A site made largely of loops poses a mixed chemical problem: a binder has to cover nonpolar side chains while accommodating the charges and exposed backbone among them. Here that site belongs to a MIP18 family-like domain-containing protein from the Terrabacteria group, and the binder is a helical miniprotein of 91 residues. No binder here has been made or tested; all structures and binding effects are predictions.

Target sequence: MSEETQSPAAAPENAELPTKEQILEALKVVKDPEIPINVVDLGLIYNVDVKPNGIVDIDMTLTAIGCPVQDMIKADAELAVMRVPGVKGVNVDFVWSPPWTPAKMSEEGKKQMRMFGFNV

Starting binder: SKRTLREAKRFLEALQRMLEDVNVRRGLRLIRRVERFLRRIRGRYGENLLYRQARRDARRARRTGDREDVRSALRKMTVFLMIVIFEIEQQ

Computed backbone of the complex, before any changes:
Amino acid sequence: MSEETQSPAAAPENAELPTKEQILEALKVVKDPEIPINVVDLGLIYNVDVKPNGIVDIDMTLTAIGCPVQDMIKADAELAVMRVPGVKGVNVDFVWSPPWTPAKMSEEGKKQMRMFGFNV
Amino acid sequence: SKRTLREAKRFLEALQRMLEDVNVRRGLRLIRRVERFLRRIRGRYGENLLYRQARRDARRARRTGDREDVRSALRKMTVFLMIVIFEIEQQ
Repeated sequence: MSEETQSPAAAPENAELPTKEQILEALKVVKDPEIPINVVDLGLIYNVDVKPNGIVDIDMTLTAIGCPVQDMIKADAELAVMRVPGVKGVNVDFVWSPPWTPAKMSEEGKKQMRMFGFNV
Repeated sequence: SKRTLREAKRFLEALQRMLEDVNVRRGLRLIRRVERFLRRIRGRYGENLLYRQARRDARRARRTGDREDVRSALRKMTVFLMIVIFEIEQQ
């Protein structure tokens, strides 16, 4: 009666590991301290690496250096990603190279910037 | 406009260097110089949220002389100038 493994071709149970898309979506709750737009639409997430053991490594930047709340932003990002099913741990590292530029914004990020009065 | 771009880049570099280790007196002098530049470019680049926030934070920093207010003004000016540079370079 144990025939619930009826799909050997589906042996990779991807439902156990998060996708990069799920991680990015979770990060949208985190906003940049200078521009009130989420870190994904601003293009502040430089890398998402989902390890086979369920640890997620994230390289993130900010729009300006010297942020006094950098540790809080890191914690908010880690908490948001930890809520994604299949995530066993999260490491957010801040990186500063290459420097962020407005060109990294998604189209949604640019739309919001135009609502703020910019011609981007 | 080439003059504006060069001046914006010079201020951006100065702002980023000041943010590495904020000095209140030097930071306030830089803020005043950047404010004069912001006023010169207001007619084309000043009708937005970040321009208003940079001006507000600069006024507060000059009023209080507080390190965190200086830092806030420097950060807002940095982000604003990055956007201005991007807009000019698209033209």

Each step mutates the baseline, meaning the best binder so far.

## Step 1: positions 49 and 86

Leu49 to His and Phe86 to Met replace side chains resting on target Pro36 and Phe116, and on target Pro102, Ala103 and Val120, respectively. The variant is predicted to underperform the baseline. Met86 keeps the same partners, but His49 loses Pro36, so poorer nonpolar coverage may be responsible.

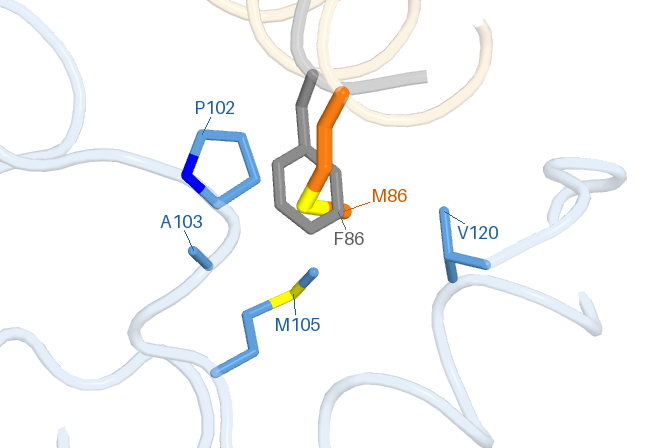
Phe86 to Met near target Pro102, Ala103 and Val120, with the old side chain gray, the new one orange and target residues blue. Only one of the repeated predictions is pictured each time, with dashes for its possible hydrogen bonds; the text counts only contacts that most of the models share.

## Step 2: positions 75, 86 and 87

Arg75 to His, Phe86 to Glu and Glu87 to Ala all fall on helix 4. Arg75 forms a salt bridge with target Glu34, Phe86 covers its nonpolar patch, and Glu87 hydrogen-bonds to the backbone of target Asn119. Together they push predicted binding sharply downward. No reliable complex emerges; losing the salt bridge and putting charge on a nonpolar patch are plausible causes.

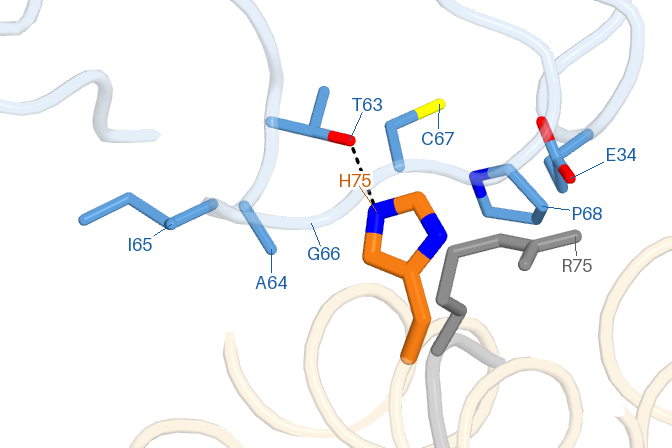
Arg75 to His near target Glu34, Ala64 and Cys67.

## Step 3: positions 47, 68 and 75

Consider Glu47 to Leu, Glu68 to Lys and Arg75 to Leu. Glu47, in a loop, grazes target Phe116 and Gly117, Glu68 grazes target Pro68, and Arg75 lies along target Glu34, Ala64, Gly66 and Cys67. Predicted binding suffers badly. The binder's placement becomes uncertain, and the arginine, previously the most engaged, is the likeliest loss.

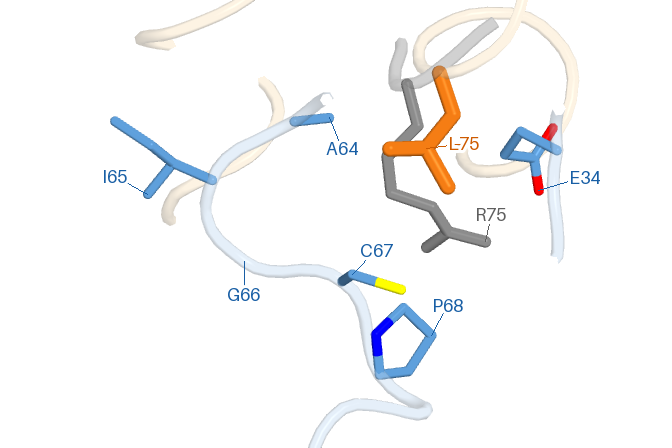
Arg75 to Leu near target Glu34, Gly66 and Pro68.

## Step 4: positions 21, 71 and 86

Asp21 to Gly alters a loop residue without lasting target contact, Arg71 to Ser one that brushes target Gly66, and Phe86 to Tyr the ring on target Pro102, Ala103 and Val120. The variant is predicted to outperform the baseline and replaces it. Binder Glu68 now meets target Pro68, but the mutated positions keep their contacts, leaving the gain largely unexplained.

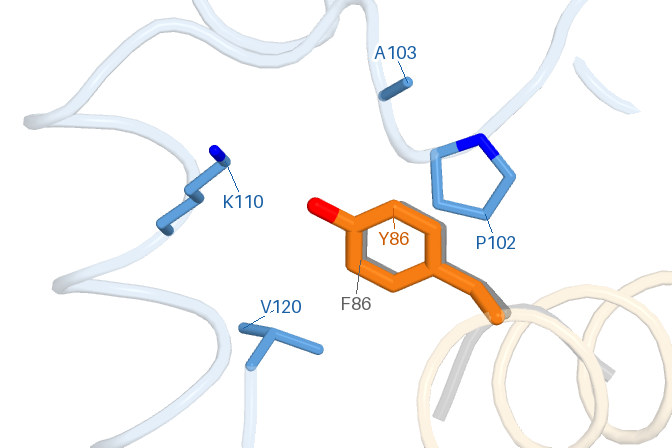
Phe86 to Tyr near target Pro102, Ala103, Lys110 and Val120.

## Step 5: positions 75, 76 and 83

Arg75 to Ala and Lys76 to Leu replace salt-bridge partners of target Glu34, while Ile83 to Lys replaces a residue nestled against target Pro102, Met113 and Phe118. The set drives computed binding far down. No dependable arrangement is found, perhaps because positive charge leaves an acidic partner and appears among nonpolar ones.

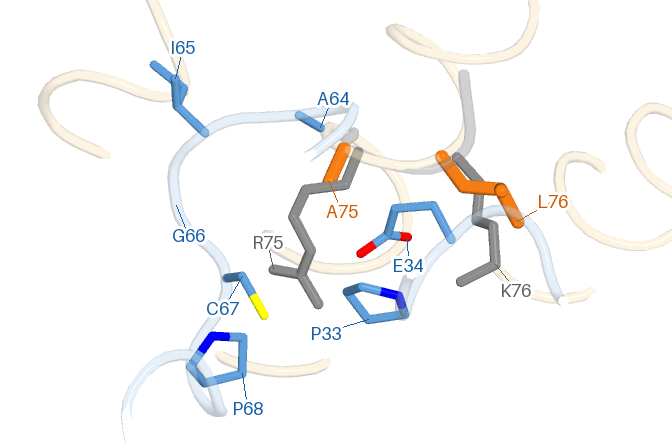
Arg75 to Ala and Lys76 to Leu, overlaid on the earlier design's pose, near target Glu34 and Cys67.

## Step 6: positions 50, 75 and 76

Take Leu50 to Glu, Arg75 to Gln and Lys76 to Gln. Leu50, on helix 3, covers target Ile35 and Phe118, and the basic pair engages target Glu34. Modelled binding is severely weakened, with no trustworthy pose. Glutamine cannot form a salt bridge, and glutamate probably suits the leucine's greasy neighbors poorly.

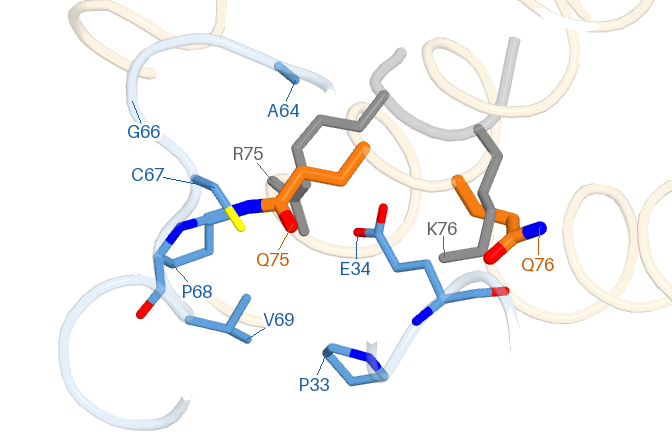
Arg75 to Gln and Lys76 to Gln near target Pro33, Glu34 and Gly66.

## Step 7: positions 68, 80 and 87

Glu68 to Ser, Phe80 to Ile and Glu87 to Lys change residues that respectively touch target Pro68, skim target Phe118 and bond to the backbone of target Asn119. The variant is expected to underperform the baseline. Ser68 and Ile80 disengage, and Lys87 stays beside Asn119 without the hydrogen bond. These uncompensated losses may add up.

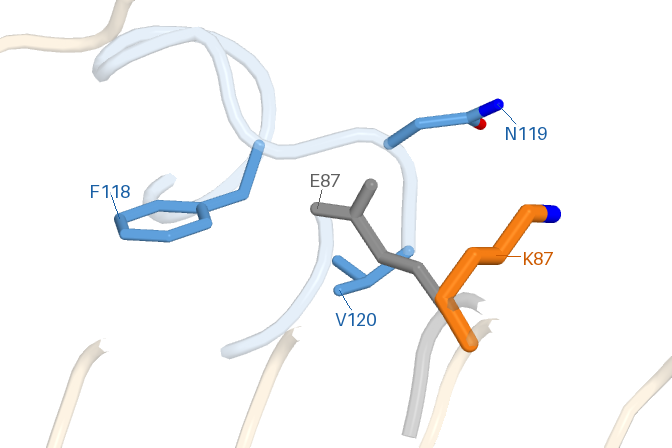
Glu87 to Lys near target Phe118, Asn119 and Val120.

## Step 8: positions 49, 53 and 82

The mutations are Leu49 to Met, Gln53 to Arg and Met82 to Gln. Leu49 contacts target Pro36 and Phe116, Gln53 just reaches target Glu34, and Met82 leans on target Trp100. Predicted binding goes essentially nowhere, so the baseline stays. Met49 loses a backbone hydrogen bond to Phe116 while Gln82 gains one to the Trp100 backbone, possibly an even trade.

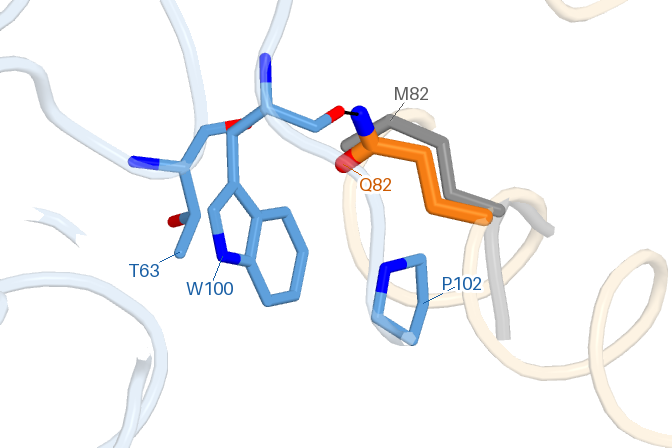
Met82 to Gln near target Thr63, Trp100 and Pro102.

## Step 9: positions 82 and 87

Consider Met82 to Gln with Glu87 to His, at the contacts with target Trp100 and Asn119. The pair hurts predicted binding. Gln82 again bonds to the Trp100 backbone, but His87 lacks the Asn119 bond, and binder Leu50 and Ile83 slip off target Ile35 and Pro102. Since Gln82 is tolerated in step 8, histidine is the likelier cause.

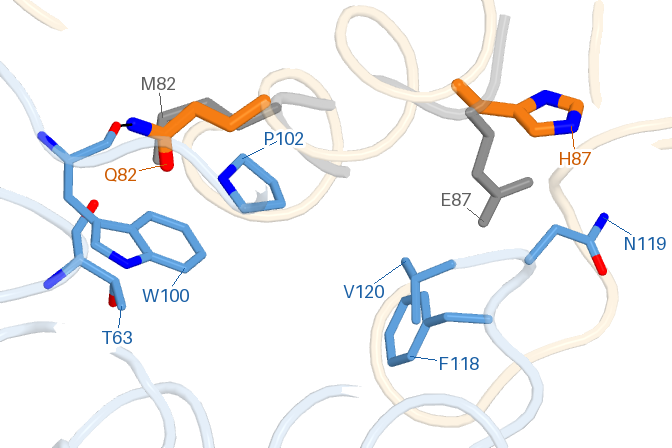
Met82 to Gln and Glu87 to His near target Trp100 and Asn119.

## Step 10: positions 80 and 87

Phe80 to Ile and Glu87 to Ile revisit the light touch on target Phe118 and the bond to target Asn119. The variant is predicted to perform like the baseline, which is retained. Ile87 cannot make that bond but lies against target Phe118, Asn119 and Val120, so added nonpolar contact may compensate.

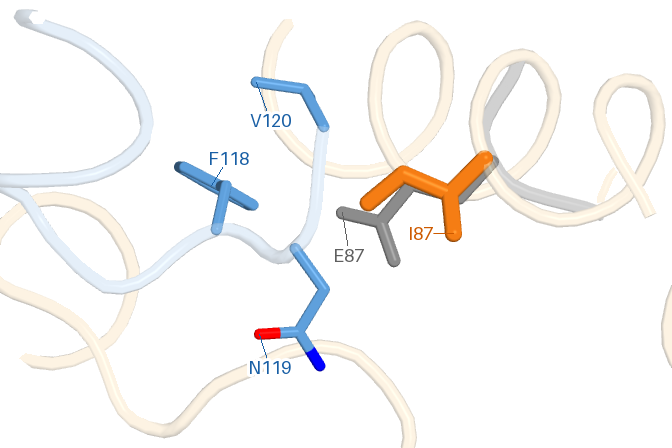
Glu87 to Ile near target Phe118, Asn119 and Val120.

## Step 11: positions 76, 83 and 87

Lys76 to Met, Ile83 to Val and Glu87 to Arg alter, on the target side, a salt bridge to Glu34, the cover over Pro102, Met113 and Phe118, and the Asn119 bond. They send modelled binding steeply downward. The complex cannot be placed with confidence; a smaller side chain at 83 may compound the polar changes.

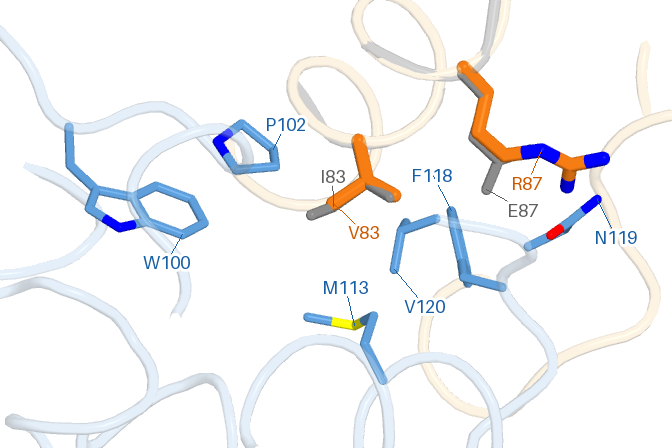
Ile83 to Val and Glu87 to Arg near target Met113, Phe118 and Asn119.

## Step 12: positions 48, 50 and 79

Take Asn48 to Trp, Leu50 to Met and Val79 to Leu. Loop residue Asn48 touches target Gly117 and Phe118, Leu50 target Ile35 and Phe118, and Val79 target Glu34, Ile35 and Thr63. Predicted binding is much worse. Trp48 leaves the target, Met50 loses Ile35, and Leu79 trades Glu34 for target Trp100. Neighboring contacts also disappear, suggesting that extra bulk disturbs a close fit.

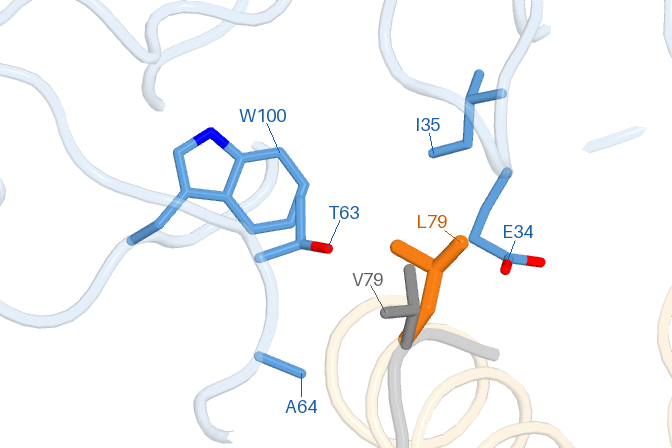
Val79 to Leu near target Glu34, Ile35, Thr63 and Trp100.

## Step 13: positions 19 and 86

Leu19 to Tyr changes the helix 1 contact with target Ile65, and Tyr86 to Phe removes a hydroxyl from the ring on target Pro102, Ala103 and Val120. The variant is predicted to beat the baseline and is carried forward. Tyr19 keeps Ile65, Phe86 adds target Met105, and binder Gln53 bonds to the backbone of target Glu34. The plain ring may seat better, though neither mutation is isolated.

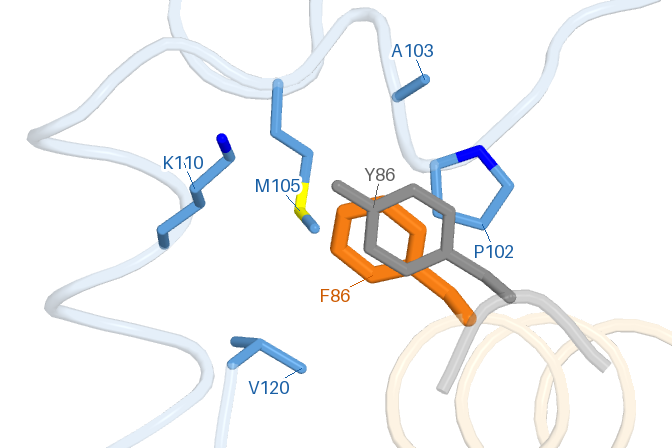
Tyr86 to Phe near target Pro102, Ala103, Met105 and Val120.

## Step 14: positions 75 and 87

Arg75 to Leu comes with Glu87 to Arg. Arg75 pairs with target Glu34 and bonds to the backbone of target Gly66, while Glu87 holds target Asn119. The mutations push computed binding far lower, leaving no credible pose. Leucine can make neither of the arginine's polar interactions, a likely cost, though the charge reversal at 87 may contribute.

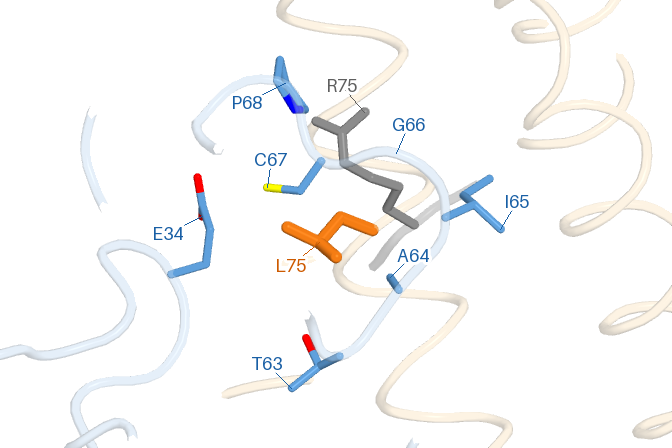
Arg75 to Leu near target Glu34, Gly66 and Cys67.

## Step 15: positions 50, 75 and 76

Consider Leu50 to Pro, Arg75 to Met and Lys76 to Met, at the contact with target Ile35 and Phe118 and the salt bridges to target Glu34. They greatly harm predicted binding, and the binder's position is unresolved. Methionine offers length without charge, and proline may distort helix 3.

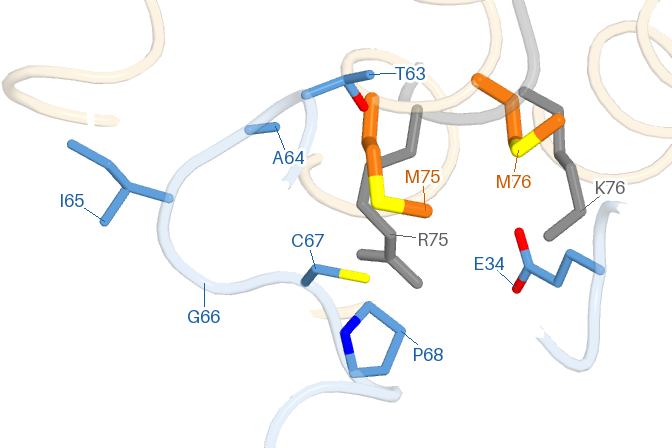
Arg75 to Met and Lys76 to Met near target Glu34, Ala64 and Cys67.

## Step 16: positions 2, 19 and 47

The mutations are Lys2 to Arg, Tyr19 to Leu and Glu47 to Arg. Lys2 has no persistent partner, Tyr19 rests on target Ile65, and Glu47 skims target Phe116 and Gly117. The variant is predicted to outperform the baseline and takes its place. Leu19 keeps Ile65 and Arg47 only brushes Phe116. Binder Arg44 gains a bond to the Gly117 backbone, while Lys76 loses its salt bridge. The new charge at 47 might reposition Arg44, but the contacts do not settle the cause.

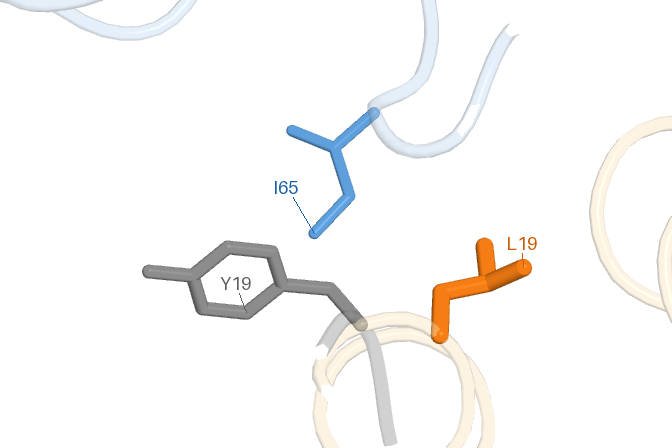
Tyr19 to Leu near target Ile65.

## Step 17: positions 82 and 86

Met82 to Tyr and Phe86 to Ile replace residues lying on target Trp100 and Pro102, and on target Pro102, Ala103, Met105 and Val120. They pull predicted binding strongly downward. Ile86 keeps only Pro102 and adds target Thr101. Tyr82 bonds to the Trp100 backbone and reaches target Ala64, while binder Arg75 loses Ala64 and its bond to target Gly66. Tyrosine may crowd the arginine as isoleucine leaves the patch partly bare.

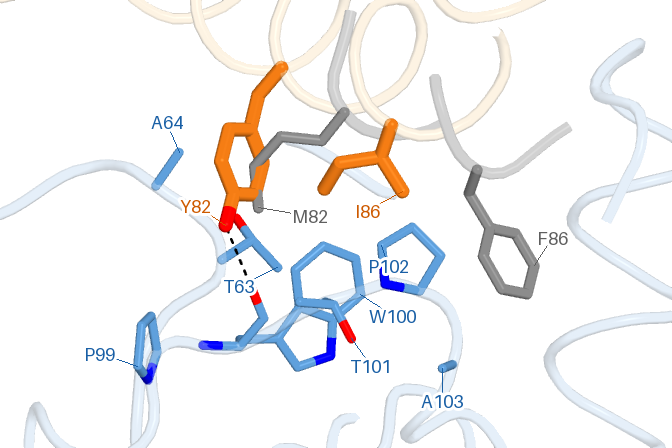
Phe86 to Ile and Met82 to Tyr near target Ala64, Trp100 and Pro102.

## What the target favors

The best design is that of step 16, predicted to bind far better than the start: SRRTLREAKRFLEALQRMLEGVNVRRGLRLIRRVERFLRRIRGRYGRNLLYRQARRDARRARRTGDREDVSSALRKMTVFLMIVIFEIEQQ

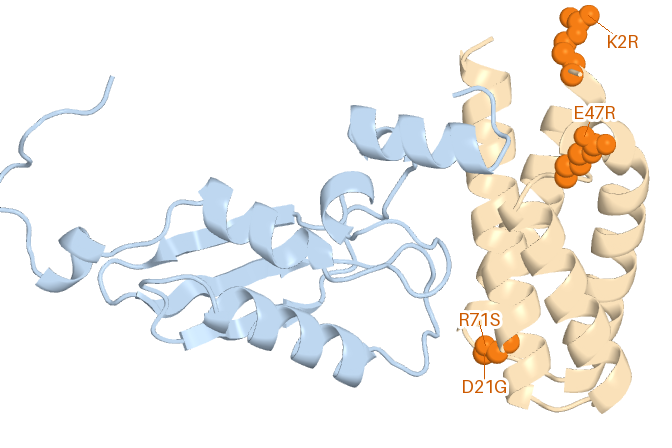
The final complex, with the target pale blue, the binder pale orange and side chains that differ from the start as orange spheres.

Its net mutations are Lys2 to Arg, Asp21 to Gly, Glu47 to Arg and Arg71 to Ser. All lie at the rim or away from the target, so their predicted benefit is probably indirect.

Helix 4 carries most of the interface. The predictions favor Arg75, which joins target Glu34 to the loop around target Gly66; every variant lacking it fares far worse, although each carries other mutations too. The salt bridge from binder Lys76 appears dispensable. They also favor compact Val79, nonpolar Ile83 and an aromatic ring at 86. Position 82 seems to accept flexible Met or Gln, and position 87 either Glu for a backbone hydrogen bond or Ile for nonpolar contact.

Alongside that helix, the favored binder has Asn48 bonding to the target backbone, Leu49 and Leu50 covering target Phe116, Phe118 and Ile35, and Leu or Tyr at 19 against target Ile65. Judging from combined mutations, the predictions argue against charge at 50, 83 or 86, added bulk at 48, 79 or 82, and Lys, Arg or His at 87.